# Tuning a nanobody against a ribonuclease P protein

A glutamine on one of the target's helices stood out at this site, because both CDR1 and CDR3 of the starting nanobody met it. Glutamates lay nearby, and CDR3 also ran along the target's C-terminal tail. The target was the protein component of ribonuclease P from Candidatus Saccharibacteria.

Target sequence: MLERRFRFHGQGGLRWLYRKGRSVSNQHMSLKYSRNASRVHSRFTVVVTKKVYKAAAKRNRIRRRVYEIVRRHWQQIEAPYDIALTVRDPLALVMPPEELSQAVLGLLASARLLKNQQVEGGLK

Starting nanobody: QVQLVESGGGLVQAGGSLRLSCAASGYNLSYYPTGWFRQAPGKEREGVAAMFDFFDKTLYADSVKGRFTISRDKGKNTVYLQMDSLKPEDTATYYCAAGLILPRRIKFAHWGQGTQVTVSS

Predicted complex (target, then binder):
Amino acid sequence: MLERRFRFHGQGGLRWLYRKGRSVSNQHMSLKYSRNASRVHSRFTVVVTKKVYKAAAKRNRIRRRVYEIVRRHWQQIEAPYDIALTVRDPLALVMPPEELSQAVLGLLASARLLKNQQVEGGLK
Amino acid sequence: QVQLVESGGGLVQAGGSLRLSCAASGYNLSYYPTGWFRQAPGKEREGVAAMFDFFDKTLYADSVKGRFTISRDKGKNTVYLQMDSLKPEDTATYYCAAGLILPRRIKFAHWGQGTQVTVSS
């Protein structure tokens, strides 16, 4: 689980991010992000609304799955950014772990939020 | 399960062209790095070209720069390798591969069975 100090506190910052942040999407989720030069660390939140699942247990499971992916790659995520990932697809509950991980990481890469990556296989 | 199926290989004269195709099933390739590799008999497999849509970046081996072009059709979940000005040295089995984004690296982890390209003098 991502440490509490790297998550959003309160709704004021989130409203600003949704109004002013840049956006990228794929078929399952979208990402809002904005550089926050007043901070040292990035902040991350996962949003799953009742529109995806009415049952809170299912929404919380999706959040946990996504937060674990973010936690594993935290050192590779650019800072300092405010980042909100909104899951729109109910399939996020049951997606194979590798596919969900690649959907999240691909979206972060599209936003230029992943640090330097080396390509295996001899390509430079 | 990810499946990658190459097609478009064959015999071609030096100076000719071929287009290889790689159709993916089980995964949406737009979320994965995608690349082409080749292996000639008795040699190690080498990277030919790779595409990283999320970085807006393509990479090519020096030996194929200016002659080969990697591209994709997002609607068909298919990646292509256009090979122009072919040389006998390009003779090899060509493999399509899908990559995984891992900490500090991108690893090509899913492979097709390969398609043979033979370039005659």

Residues are numbered sequentially along each chain, not by an antibody scheme, and all mutations were in the binder. Every structure and outcome here came from computational prediction of the interface, not from measurement.

## Trial 1: G26E/P103A/F108L

Binder Gly26 in CDR1 grazed target Glu99. In CDR3, Pro103 rested on target His73 and Gln76, and Phe108 on target Val119. Replacing all three gave a predicted loss. The complex could not be modelled reliably, so no single mutation could be blamed.

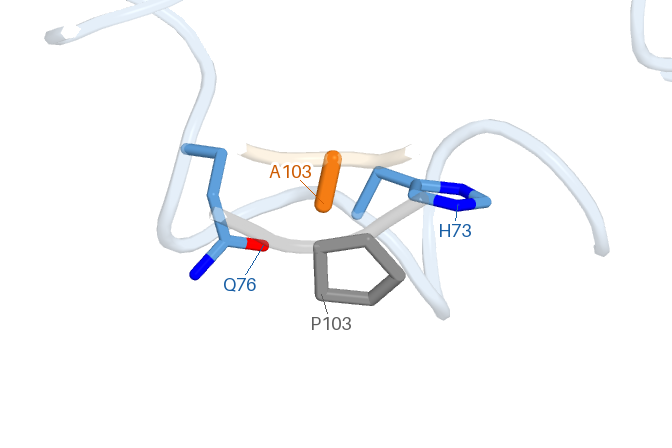
P103A beside target His73 and Gln76, with the old side chain gray, the new one orange and target residues blue. Only one of the repeated predictions is pictured each time, with dashes for its possible hydrogen bonds; the description keeps to bonds found in a majority of the models.

## Trial 2: L59D

Binder Leu59 in CDR2 lay against target Leu123 and Lys124 at the tail's tip. Aspartate was predicted to improve binding and was carried forward. It only brushed target Lys124, while binder Tyr31 shifted its packing from target Gln27 to Gln102. An acid may suit the neighbouring lysine, although no salt bridge appeared.

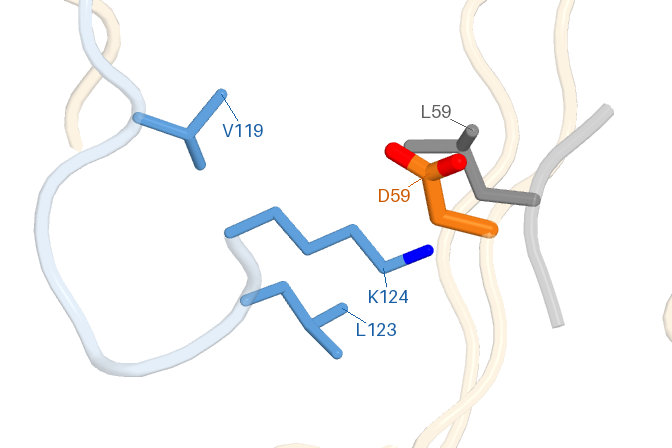
L59D with target Val119, Leu123 and Lys124.

## Trial 3: Y31F/P103M/F108L

Binder Tyr31 hydrogen-bonded to target Gln27 and His28 and leaned on the helix around Gln102. Binder Pro103 and Phe108 met target His73 and Val119, respectively. The set was predicted to impair binding severely, and no dependable pose emerged. Losing the tyrosine hydroxyl or proline's rigidity may have mattered, as may F108L, shared with trial 1.

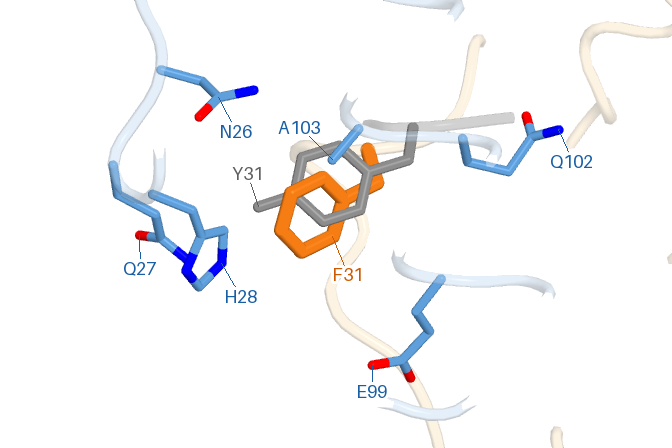
Y31F among target residues including Gln27, His28 and Gln102.

## Trial 4: L100Y

Binder Leu100 in CDR3 sat against target Glu98 and Gln102. Tyrosine brought a large predicted loss. The nanobody's placement became uncertain, perhaps because the longer, rigid side chain fitted poorly against the helix.

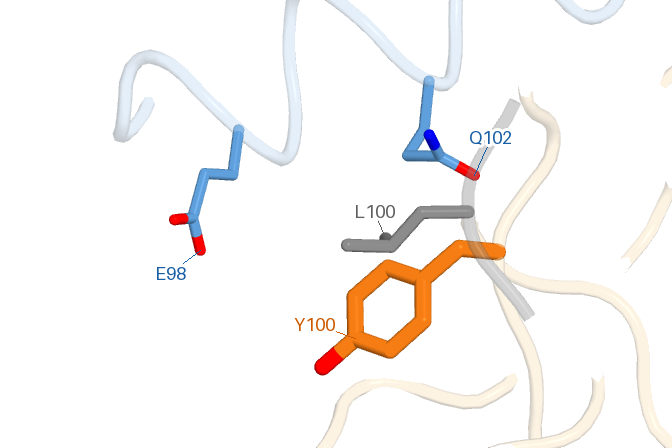
L100Y with target Glu98 and Gln102.

## Trial 5: Y32F/R104G

Binder Tyr32 contacted target Glu98 and Gln102, whereas binder Arg104 only skimmed target Gln75, Gln76, Gln117 and Gln118. The pair produced a predicted gain and was kept. Binder Phe32 stayed on target Gln102, and the backbones of binder Gly104 and Arg105 hydrogen-bonded to target Gln76 and Gln117, respectively. Glycine may have let CDR3 settle, but neither mutation was tested alone.

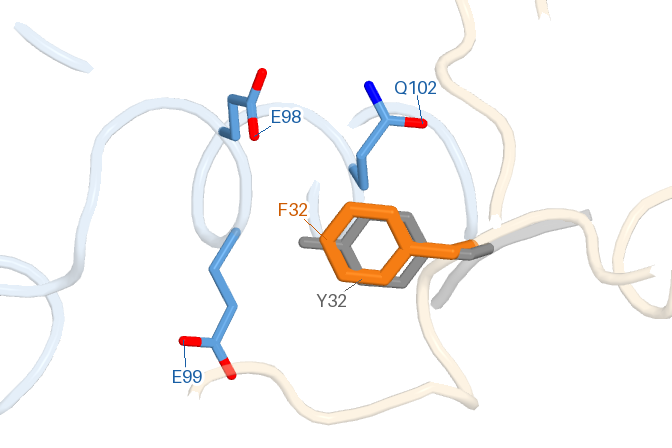
Y32F beside target Glu98, Glu99 and Gln102.

## Trial 6: Y31N

Binder Tyr31 still hydrogen-bonded to target Gln27 and His28, and also touched Glu99, Gln102 and Ala103. Asparagine was predicted to boost binding and joined the best design so far. It retained the bond to target His28 and the contact with Ala103, while binder Gly104 switched its backbone bond from target Gln76 to Gln118. A compact amide apparently supplied enough polar contact without the ring's bulk.

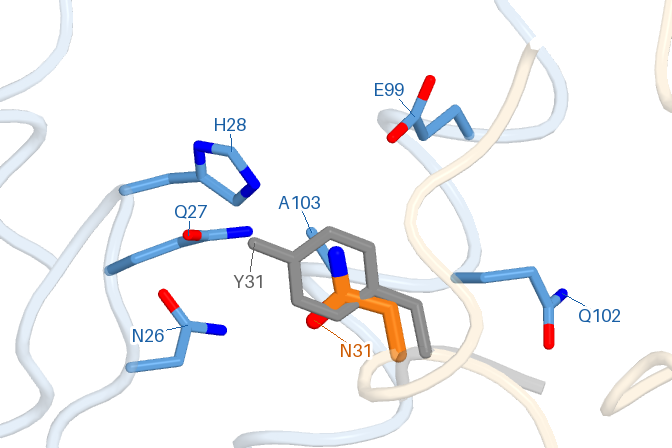
Y31N among target residues including Gln27, His28 and Ala103.

## Trial 7: S30N

Binder Ser30 in CDR1 made only glancing contact with target Gln27. The mutation was predicted to diminish binding. Asparagine found no stable partner, and binder Phe54 lost its packing against target Ser110. The local contacts did not explain the result.

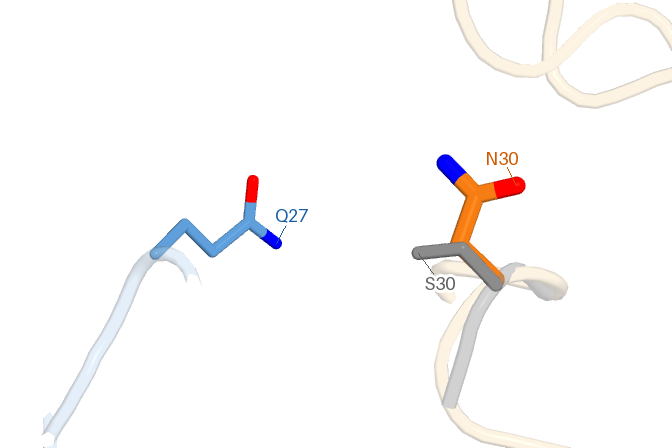
S30N near target Gln27.

## Trial 8: T34L/D53E/F54A

Binder Thr34 and Asp53 had no consistent target contact, while Phe54 in CDR2 covered target Gly106, Ala109 and Ser110. A large predicted gain followed, and all three mutations were retained.

Binder Leu34 and Glu53 likewise found no steady partner. Binder Ala54 touched target Gly106 and formed a backbone-to-backbone hydrogen bond with Ser110, and binder Gly104 gained a backbone bond to target Gln117. A smaller side chain may have let CDR2 approach the helix, though the other two mutations could have helped by reshaping the loops.

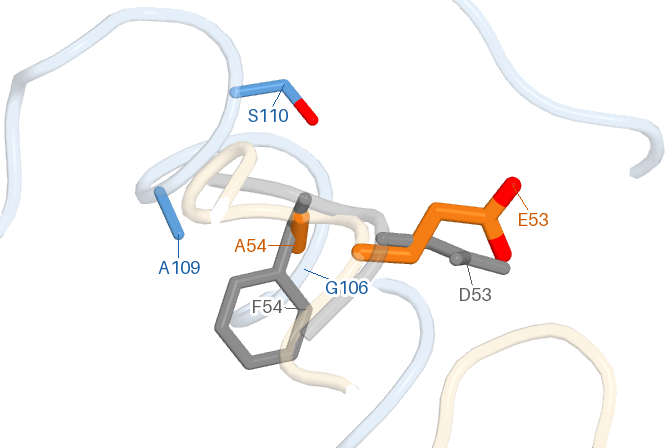
F54A and D53E with target Gly106, Ala109 and Ser110.

## Trial 9: S30F/F52Y/K107V

Binder Phe52 rested on target Val119, while binder Ser30 and Lys107 lightly touched target Gln27 and Glu120, respectively. Together the mutations were predicted to impair binding. Binder Phe30 now packed against target Gln27, and binder Tyr52 stayed on target Val119. However, the backbone bond from binder Ala54 to target Ser110 disappeared, which may have outweighed the added packing.

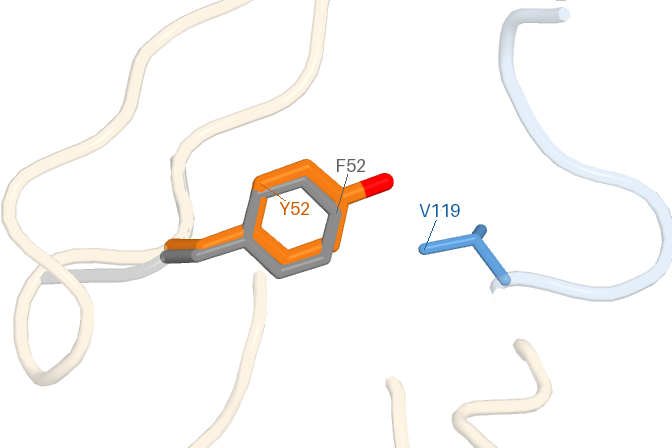
F52Y beside target Val119.

## Trial 10: Y27Q

Binder Tyr27 in CDR1 lay on target Pro96 and Glu98 and hydrogen-bonded to the latter. Glutamine led to a predicted loss. It nevertheless kept that bond, touched target Pro96 and added a bond to the backbone of target Glu99. The aromatic ring's broad surface was probably worth more than extra hydrogen bonding from a flexible side chain.

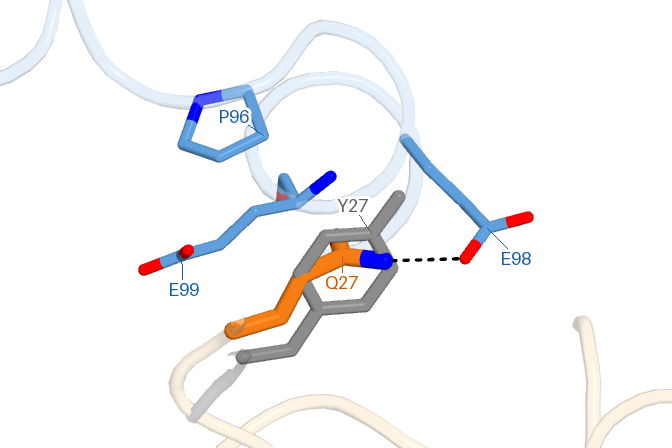
Y27Q with target Pro96, Glu98 and Glu99.

## Trial 11: G99T/I106Y

Binder Gly99 scarcely reached target Gln102. Binder Ile106 nestled against target Gln117 and Val119, pairing its backbone with those of Gln118 and Glu120. The predicted loss was large.

Binder Thr99 remained marginal, while Tyr106 merely grazed the tail, without the backbone pairing. Binder Phe52 also left target Val119, and binder Ala54 lost its bond to target Ser110. The bulky ring plausibly displaced the tail, although a contribution from G99T could not be excluded.

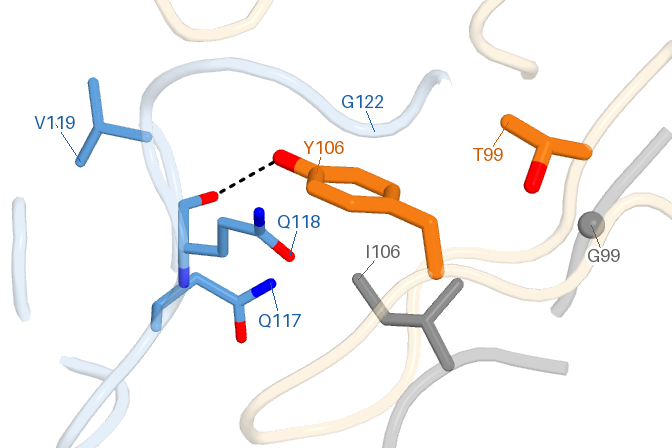
I106Y and G99T with target Gln117, Gln118, Val119 and Gly122.

## Trial 12: L100Y

The mutation from trial 4 recurred on the best design so far, where binder Leu100 still met target Glu98 and Gln102. It was again predicted to diminish binding sharply. This time tyrosine was modelled against both residues, but binder His110 lost its hydrogen bond to target Glu98. That suggested the ring disturbed its neighbours even while keeping leucine's partners.

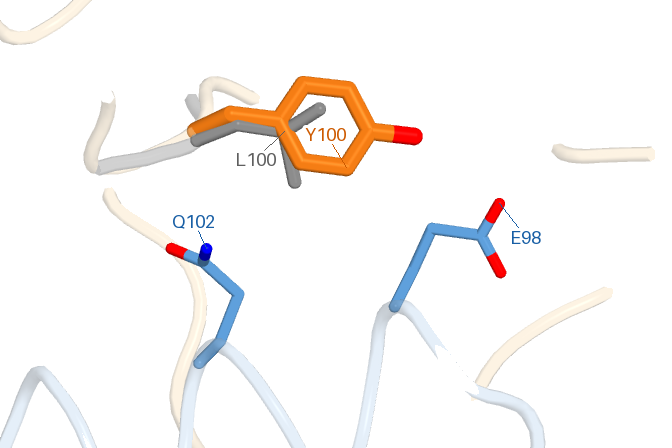
L100Y beside target Glu98 and Gln102.

## Trial 13: A54Y/L100Y

Binder Ala54 touched target Gly106 and bonded to the backbone of Ser110, while binder Leu100 lay on target Glu98 and Gln102. Tyrosine at both positions gave a large predicted loss. Binder Tyr54 gained a hydrogen bond to target Asn26, but binder Gly104 and Arg105 lost their backbone bonds to target Gln117. Since L100Y alone was already very costly, the effect of A54Y remained unclear.

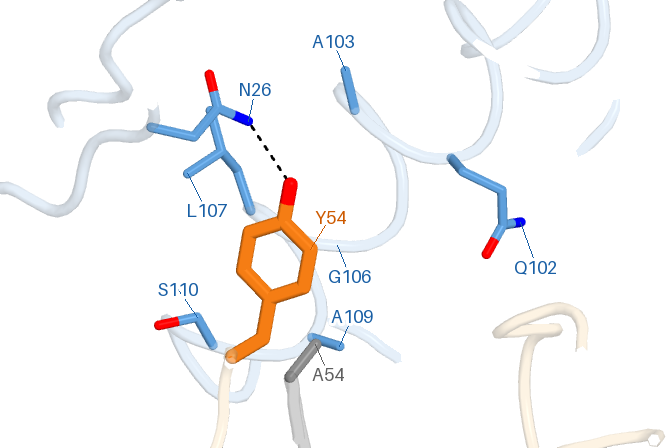
A54Y among target residues including Asn26, Gly106 and Ser110.

## Trial 14: N28F

Binder Asn28 sat just within reach of target Gln27 and Glu99. Phenylalanine was predicted to impair binding. It packed against target His28 and its backbone bonded to target Glu99, so the contacts offered no explanation. Asparagine may have better supported the shape of CDR1.

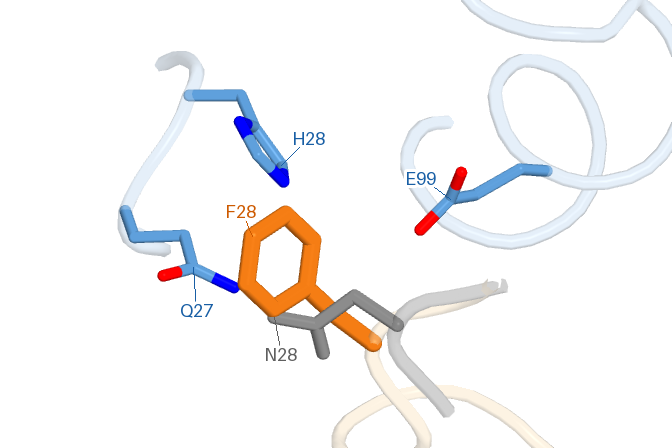
N28F with target Gln27, His28 and Glu99.

## Trial 15: Y27D/S30M/G104N

Binder Tyr27 engaged target Pro96 and Glu98, binder Ser30 brushed target Gln27, and binder Gly104 made backbone bonds to target Gln117 and Gln118. This combination was predicted to diminish binding greatly.

Binder Asp27 put a negative charge near target Glu98 and Glu99, and binder Met30 lay against target Gln27. Binder Asn104 bonded to target Gln76 instead of the tail. Charge repulsion and a loosened tail were both plausible causes.

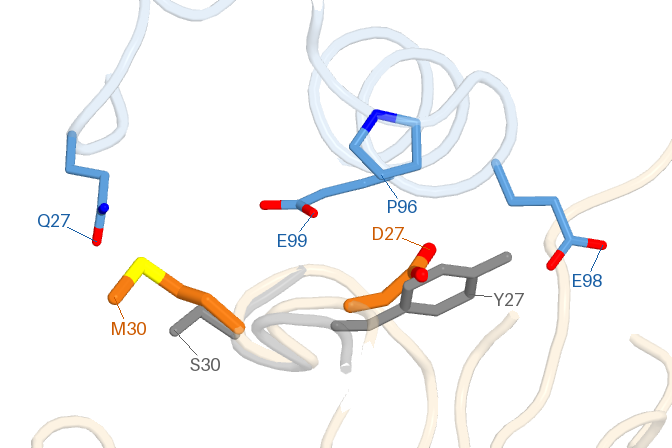
Y27D and S30M with target Gln27, Pro96, Glu98 and Glu99.

## The best design and what the target wants

The design from trial 8 was the best overall. It carried Y31N/Y32F/T34L/D53E/F54A/L59D/R104G, with a confidently modelled interface and a large predicted gain over the start.

Final nanobody: QVQLVESGGGLVQAGGSLRLSCAASGYNLSNFPLGWFRQAPGKEREGVAAMFEAFDKTDYADSVKGRFTISRDKGKNTVYLQMDSLKPEDTATYYCAAGLILPGRIKFAHWGQGTQVTVSS

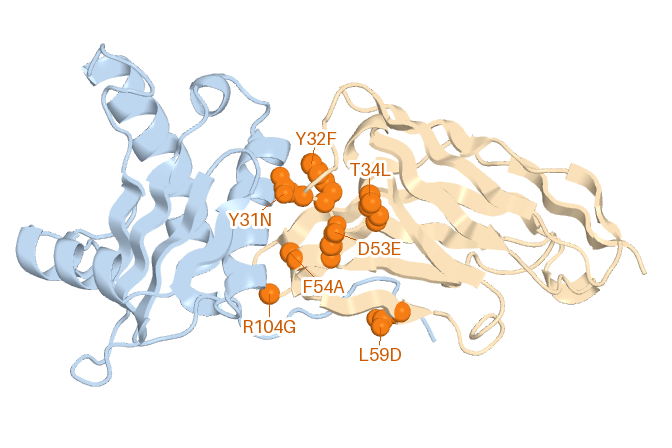
The whole final complex, with the target pale blue, the binder pale orange and side chains that differ from the start as orange spheres.

Along the target helix bearing Glu98 and Gln102, the predictions favored aliphatic packing by binder Leu100 and Ile101, supported by Phe32 and a hydrogen bond from His110. They preferred tyrosine at binder position 27 and a compact polar asparagine at 31. A small residue at binder position 54, facing target Gly106, also belonged to the best design, though it arrived with other mutations.

Along the target's tail, the favored design relied on backbone hydrogen bonds from binder Gly104, Arg105 and Ile106. Binder Arg105 formed a salt bridge with target Glu120, and the hydrophobic binder residues Ile106 and Phe52 held target Val119. Near the tip, aspartate was preferred to leucine at binder position 59.

The predictions argued most clearly against tyrosine at binder position 100. Combined mutations also cautioned against an acid at 27, a bulky ring at 106 and replacing Pro103 and Phe108 together. Larger side chains at binder positions 28 and 30 appeared only in designs with predicted losses, even when they added contacts.